The target was the phosphocarrier protein HPr from Clostridia, or possibly one domain of it. The site spanned a strand near its N-terminus, a neighboring strand, part of a helix and nearby loops, including the C-terminal tail. The binder was a 115-residue nanobody.

Target sequence: MVSEKVIVLNPTGLHARPAAQLIKTAAQFKSHIIISKDNQQGSAKSLIALLGLGIRQGTEITVMAEGPDEEDALSSLIELIRSGFGELKSY

Starting nanobody: QVQLVESGGGLVQAGGSLRLSCAASGFTTPIHVMAWYRQAPGKEREWVAAIVVSTDETKYADSVKGRFTISRDNAKNTVYLQMNSLKPEDTAVYYCYVEAKNTYWGQGTQVTVSA

A model of the two together, with the target as the first chain:
Amino acid sequence: MVSEKVIVLNPTGLHARPAAQLIKTAAQFKSHIIISKDNQQGSAKSLIALLGLGIRQGTEITVMAEGPDEEDALSSLIELIRSGFGELKSY
Amino acid sequence: QVQLVESGGGLVQAGGSLRLSCAASGFTTPIHVMAWYRQAPGKEREWVAAIVVSTDETKYADSVKGRFTISRDNAKNTVYLQMNSLKPEDTAVYYCYVEAKNTYWGQGTQVTVSA
Repeated sequence: MVSEKVIVLNPTGLHARPAAQLIKTAAQFKSHIIISKDNQQGSAKSLIALLGLGIRQGTEITVMAEGPDEEDALSSLIELIRSGFGELKSY
Repeated sequence: QVQLVESGGGLVQAGGSLRLSCAASGFTTPIHVMAWYRQAPGKEREWVAAIVVSTDETKYADSVKGRFTISRDNAKNTVYLQMNSLKPEDTAVYYCYVEAKNTYWGQGTQVTVSA
């Protein structure tokens, strides 16, 4: 199992569109992937779980991955979150 | 050994200004984000502002937009928070936050805004 913390900086946080992008990326991996906020967690492959976490701009979250491709899964999700789901400037 | 050294807090009258600084040292991996959070007594810690190191893009919580400015000095790995038009509601402990390979929090600096 691997994990990493990251701040969510895109204006809409992990609402419907960013959550769908995260699910699409997570679905490429065999690993079990969990998003944690404080004492709450949910599968990165479940829209209802992700929306239920209430992740807004400025929220620090933990991404955890466990499985045969766990390091690639973690790296890809952290990169997606850090890029802001297309809502931040890219230079 | 990562260190975050915060400074610039204090007591100020409403309408006044303060500038917070956070000097970051001991990092062996790239810093991605520098940010400020705050926590008032009896409240949850809340995000205030962030700067994305690679692009210098800045983001602000709605409650501070137009009053606070986050900036950094790349040469010194230092992040600043210029706080203008301060209100009693801004009274809190302000925490420096750095995201690199790991995430790190400062010990906090008290800001008190009197009416």

Every statement about binding rests on a predicted score for the interface, and the structures too were computed rather than measured. Residues are numbered sequentially along each chain, without an antibody numbering scheme. Each step was compared with the baseline, the best design up to that point.

## Step 1: T103E

T103E, in CDR3, was predicted to be strongly deleterious. The binder's Thr103 had rested against target Lys5 and hydrogen-bonded to target Glu60, whereas the variant could not be placed reliably. A carboxylate beside Glu60 would probably be repelled.

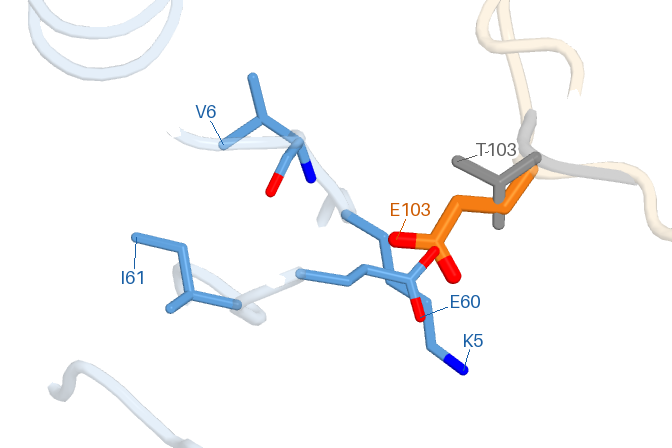
T103E overlaid on the earlier pose near target Lys5, Val6, Glu60 and Ile61, with the old side chain gray, the new one orange and target residues blue. Throughout, dashed lines are the polar contacts of just the one model drawn; the discussion ignores those that don't recur across predictions.

## Step 2: T103S

By the score, T103S was far inferior, and its pose was uncertain. Serine keeps the hydroxyl but lacks the methyl group, which may have helped threonine pack against target Lys5 and aim its hydrogen bond.

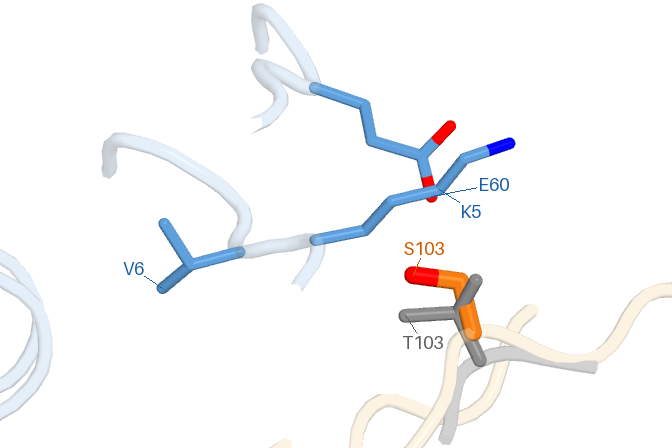
T103S superimposed on the earlier pose, with target Lys5, Val6 and Glu60.

## Step 3: E57P

The CDR2 change E57P was computed to be unfavorable. The binder's Glu57 had lain against target Leu88 and Lys89, hydrogen-bonding to the Lys89 backbone. Proline made no lasting contact, plausibly because its short ring offers neither reach nor a polar group.

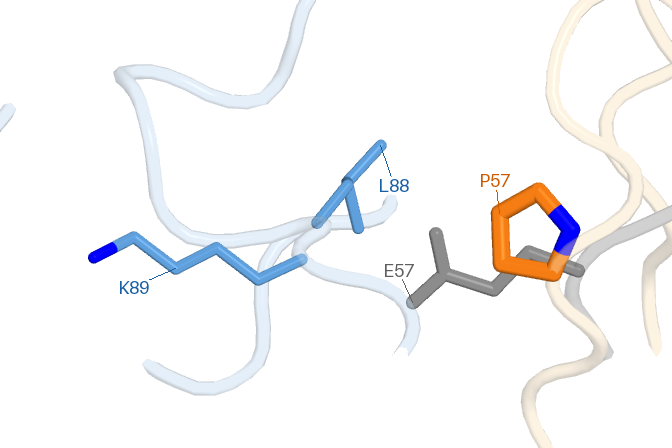
E57P with target Leu88 and Lys89.

## Step 4: H32L

In CDR1, H32L proved far inferior by the score. The binder's His32 had packed against target Arg82, but no dependable complex emerged with leucine. A flat, polar ring may suit that arginine better than a branched hydrocarbon.

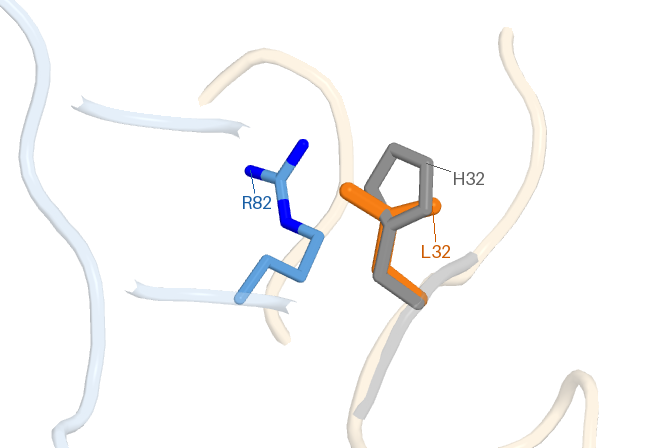
H32L overlaid on the earlier pose beside target Arg82.

## Step 5: V33L

V33L, also in CDR1, was computed to be highly unfavorable. The binder's Val33 had sat against target Ile7 and Leu9, and the leucine variant had no trustworthy pose. The contacts did not explain why such a similar side chain fared so poorly.

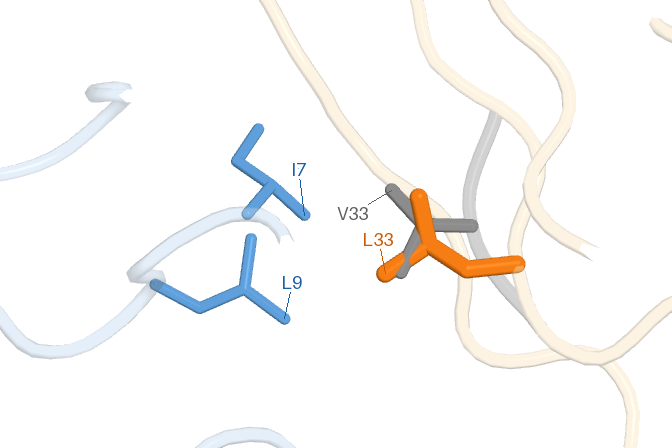
V33L with target Ile7 and Leu9.

## Step 6: E99L

A strongly deleterious effect was predicted for E99L in CDR3. The binder's Glu99 had touched target Val6, hydrogen-bonded to the Ile7 backbone and formed a salt bridge with Arg82. Leucine has no polar side-chain atoms, which likely explains why no convincing pose remained.

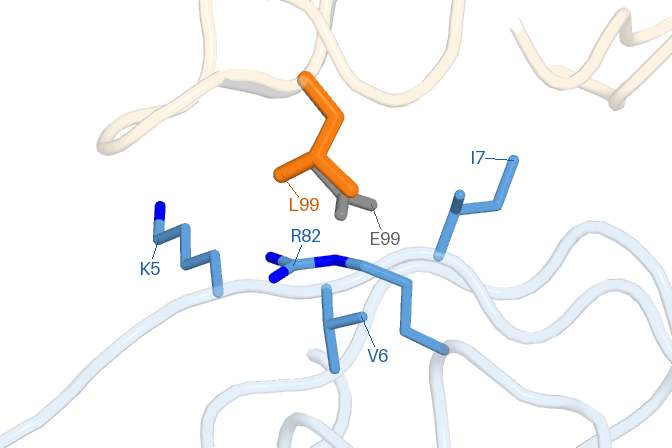
E99L superimposed on the earlier pose, with target Lys5, Val6, Ile7 and Arg82.

## Step 7: A100D

A100D was far inferior by the score. The binder's Ala100, in CDR3, had only grazed target Arg82, so its contacts give little reason for the variant's unreliable pose. Aspartate might have disturbed the loop next to Glu99.

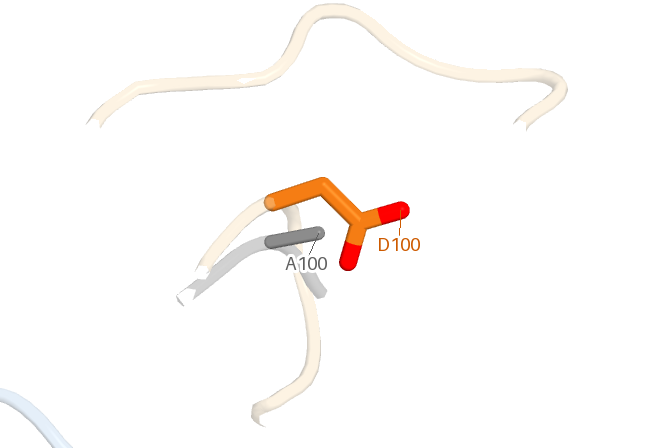
A100D, with no target residue near enough to be drawn.

## Step 8: E99D

E99D was computed to be very unfavorable, leaving the binding position in doubt. Aspartate keeps the charge but is one methylene shorter. It probably could not reach both the target's Ile7 backbone and Arg82 as glutamate had.

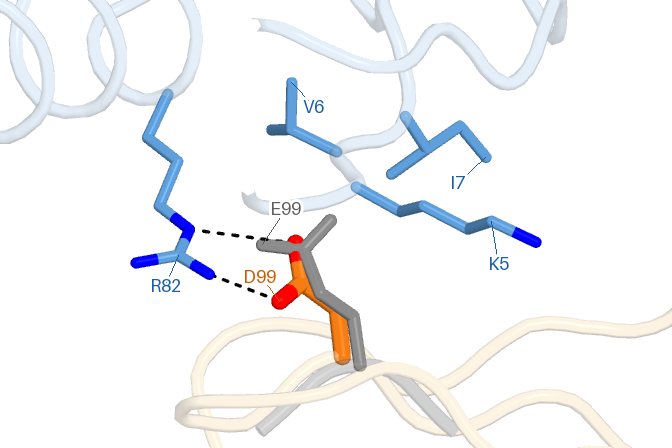
E99D with target Lys5, Val6, Ile7 and Arg82.

## Step 9: V33F

The prediction for V33F was strongly deleterious. Valine's fit against target Ile7 and Leu9 gave way to an uncertain pose. As with leucine, adding purely hydrophobic bulk did not help, perhaps because the shape was unsuitable.

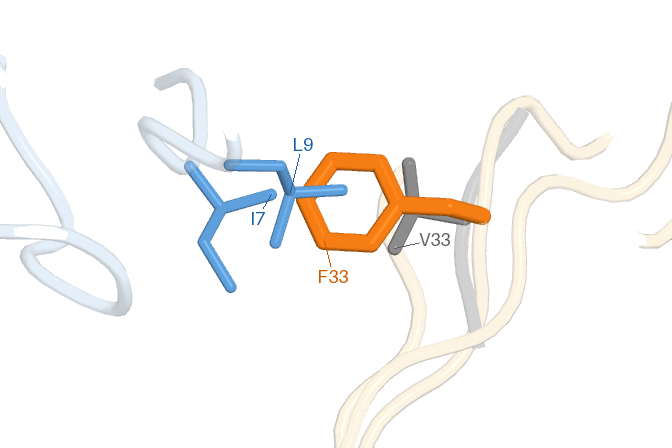
V33F overlaid on the earlier pose, with target Ile7 and Leu9.

## Step 10: H32S

H32S came out far inferior by the score and could not be positioned with confidence. Serine is polar, but presumably too small to replace the histidine ring against target Arg82.

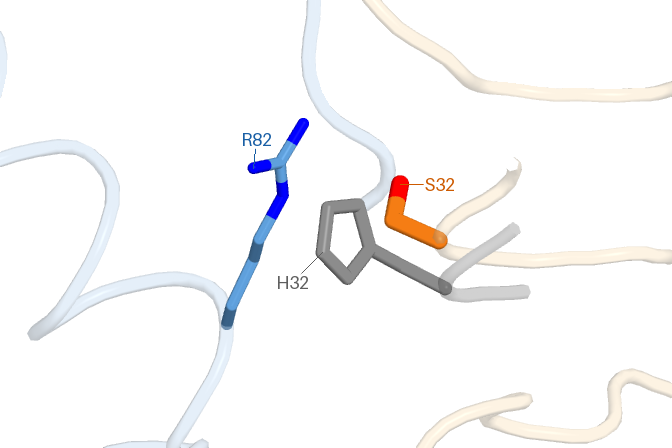
H32S beside target Arg82.

## Step 11: H32Y

H32Y was predicted to be highly deleterious, again without a reliable complex. Tyrosine offers a ring, but a larger one without nitrogen atoms. Taken with leucine and serine, this suggested that both the size and the polarity of histidine mattered beside target Arg82.

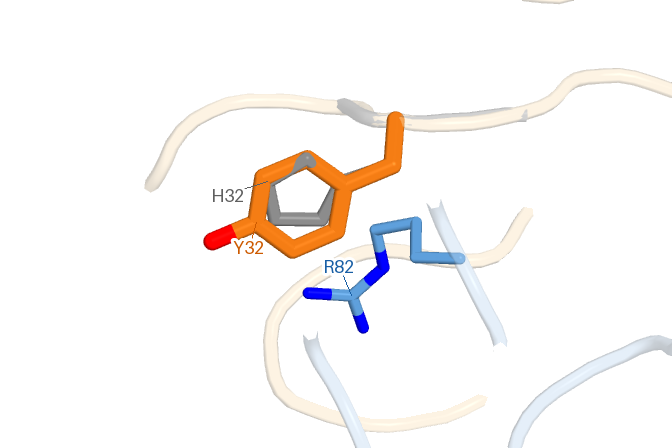
H32Y superimposed on the earlier pose next to target Arg82.

## Step 12: T103L

Computation found T103L strongly unfavorable and gave no firm pose. A leucine side chain cannot make threonine's hydrogen bond to target Glu60. The changes at this position together implied a need for both a hydroxyl and a compact, branched shape.

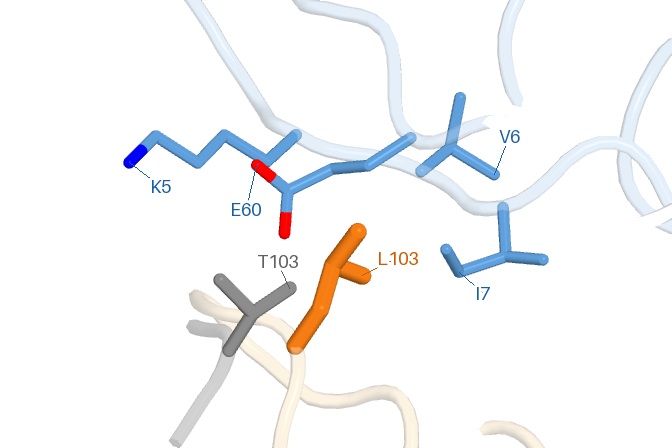
T103L with target Lys5, Val6, Ile7 and Glu60.

## Step 13: E57Q

E57Q was predicted to be beneficial and became the baseline. Like glutamate, the binder's Gln57 lay along target Leu88 and Lys89 and hydrogen-bonded to the Lys89 backbone. Since the contacts were unchanged, they did not explain the gain. A neutral amide may be easier to tuck against the tail than a charge.

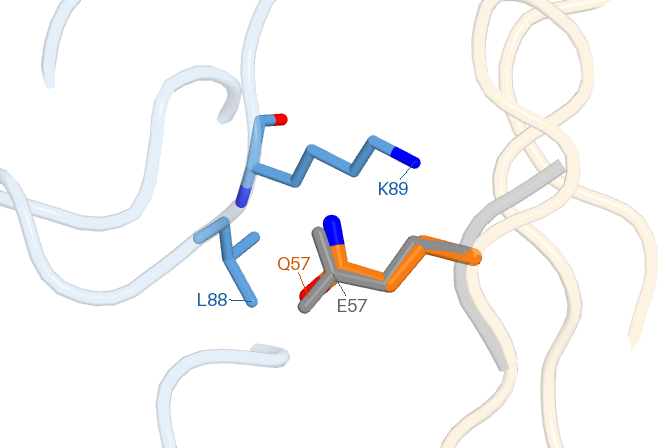
E57Q with target Leu88 and Lys89.

## Step 14: K101R

By the score, the CDR3 change K101R was inferior, so the baseline kept lysine. The binder's Lys101 had formed a salt bridge with target Glu4, which arginine merely brushed. The charge was the same, so the geometry of the broader guanidinium group was the likely problem.

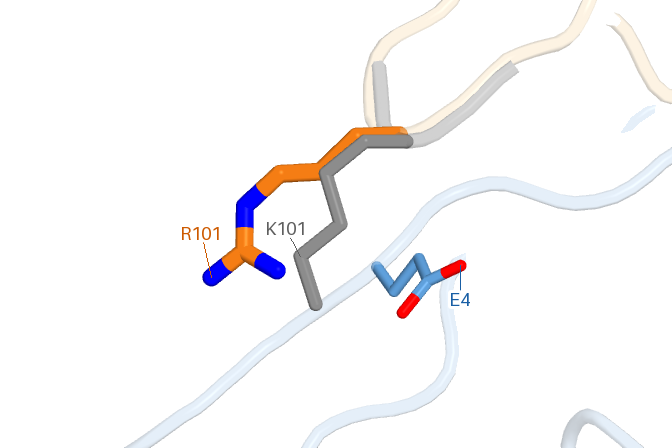
K101R beside target Glu4.

## Step 15: K59M

K59M, in CDR2, was computed to be favorable and joined E57Q in the baseline. In the preceding baseline, the binder's Lys59 had only skimmed target Leu9, Pro11, Gln57 and Leu88. Methionine settled against Leu9, while the binder's framework Trp47 lost its contact with that residue. An uncharged, nonpolar side chain probably suited this hydrophobic patch better.

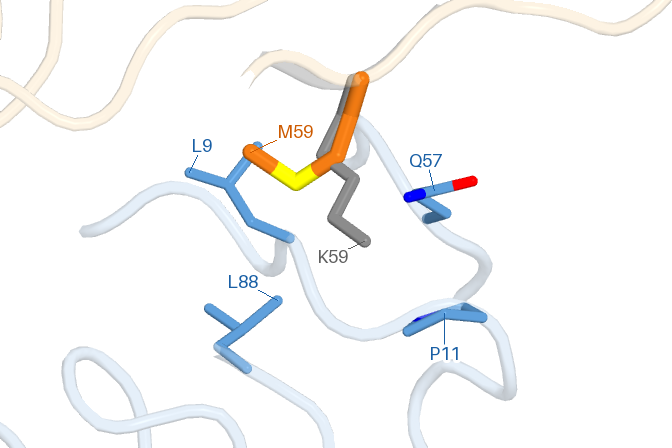
K59M with target Leu9, Pro11, Gln57 and Leu88.

## Step 16: V33R

V33R was superior by the score and was carried forward with E57Q and K59M. The binder's Arg33 retained valine's contacts with target Ile7 and Leu9, extended to Arg82, and hydrogen-bonded to the backbones of Ile7 and Arg82. Elsewhere on the binder, His32 and the Ala100 backbone gained hydrogen bonds to Arg82, and Trp47 regained Leu9.

These additions apparently outweighed placing a positive charge near target Arg82. Unlike leucine or phenylalanine, which were tried on the starting design, arginine combines a slender, flexible stem with a tip that donates hydrogen bonds.

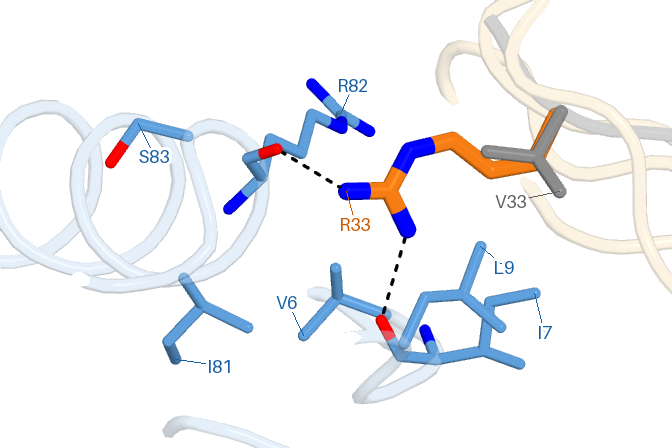
V33R with target Val6, Ile7, Leu9, Ile81, Arg82 and Ser83.

## Step 17: M59V

M59V was predicted to be neutral, and the baseline retained methionine. Valine packed against target Leu9 as methionine had, suggesting that nonpolar character mattered more than length here.

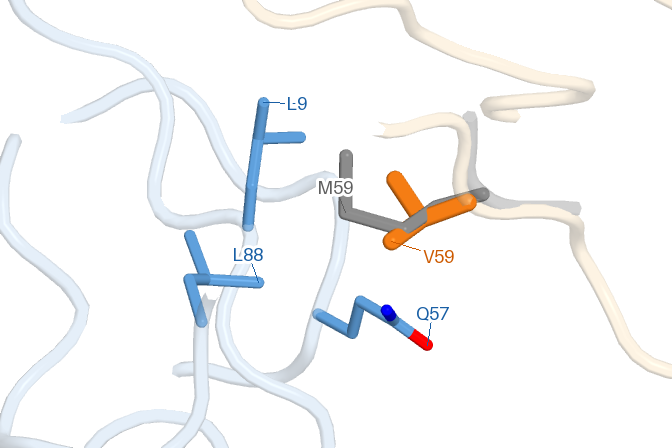
M59V with target Leu9, Gln57 and Leu88.

## The final design

The best design carried V33R+E57Q+K59M. It was far superior to the start by the score, and its interface was predicted with confidence.

Final nanobody: QVQLVESGGGLVQAGGSLRLSCAASGFTTPIHRMAWYRQAPGKEREWVAAIVVSTDQTMYADSVKGRFTISRDNAKNTVYLQMNSLKPEDTAVYYCYVEAKNTYWGQGTQVTVSA

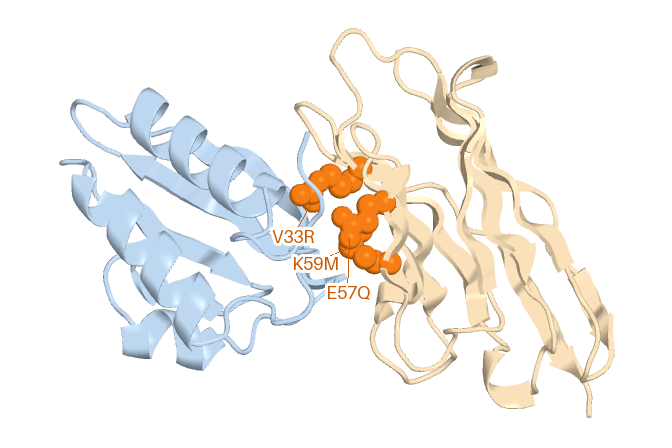
The final complex, with the target pale blue, the binder pale orange and the side chains that differ from the start as orange spheres.

## What the target wants

The predictions favored a precise polar network around target Arg82 and the Ile7 backbone, supplied by the binder's His32, Arg33 and Glu99 and the backbone of Ala100. Along the target's strands, they favored threonine at binder position 103 for Lys5 and Glu60, and lysine at 101 for Glu4. Target Leu9 was best served by a nonpolar residue at binder position 59, either methionine or valine, and the tail at Leu88 and Lys89 by glutamine at 57.

The binder's Tyr37, Trp47, Ala50, Thr55 and Tyr97 also contributed to the modelled interface, but were never varied. The predictions argued against replacing His32, Glu99, Lys101 or Thr103, even with close relatives, and against larger, purely hydrophobic residues at 33, proline at 57 and aspartate at 100.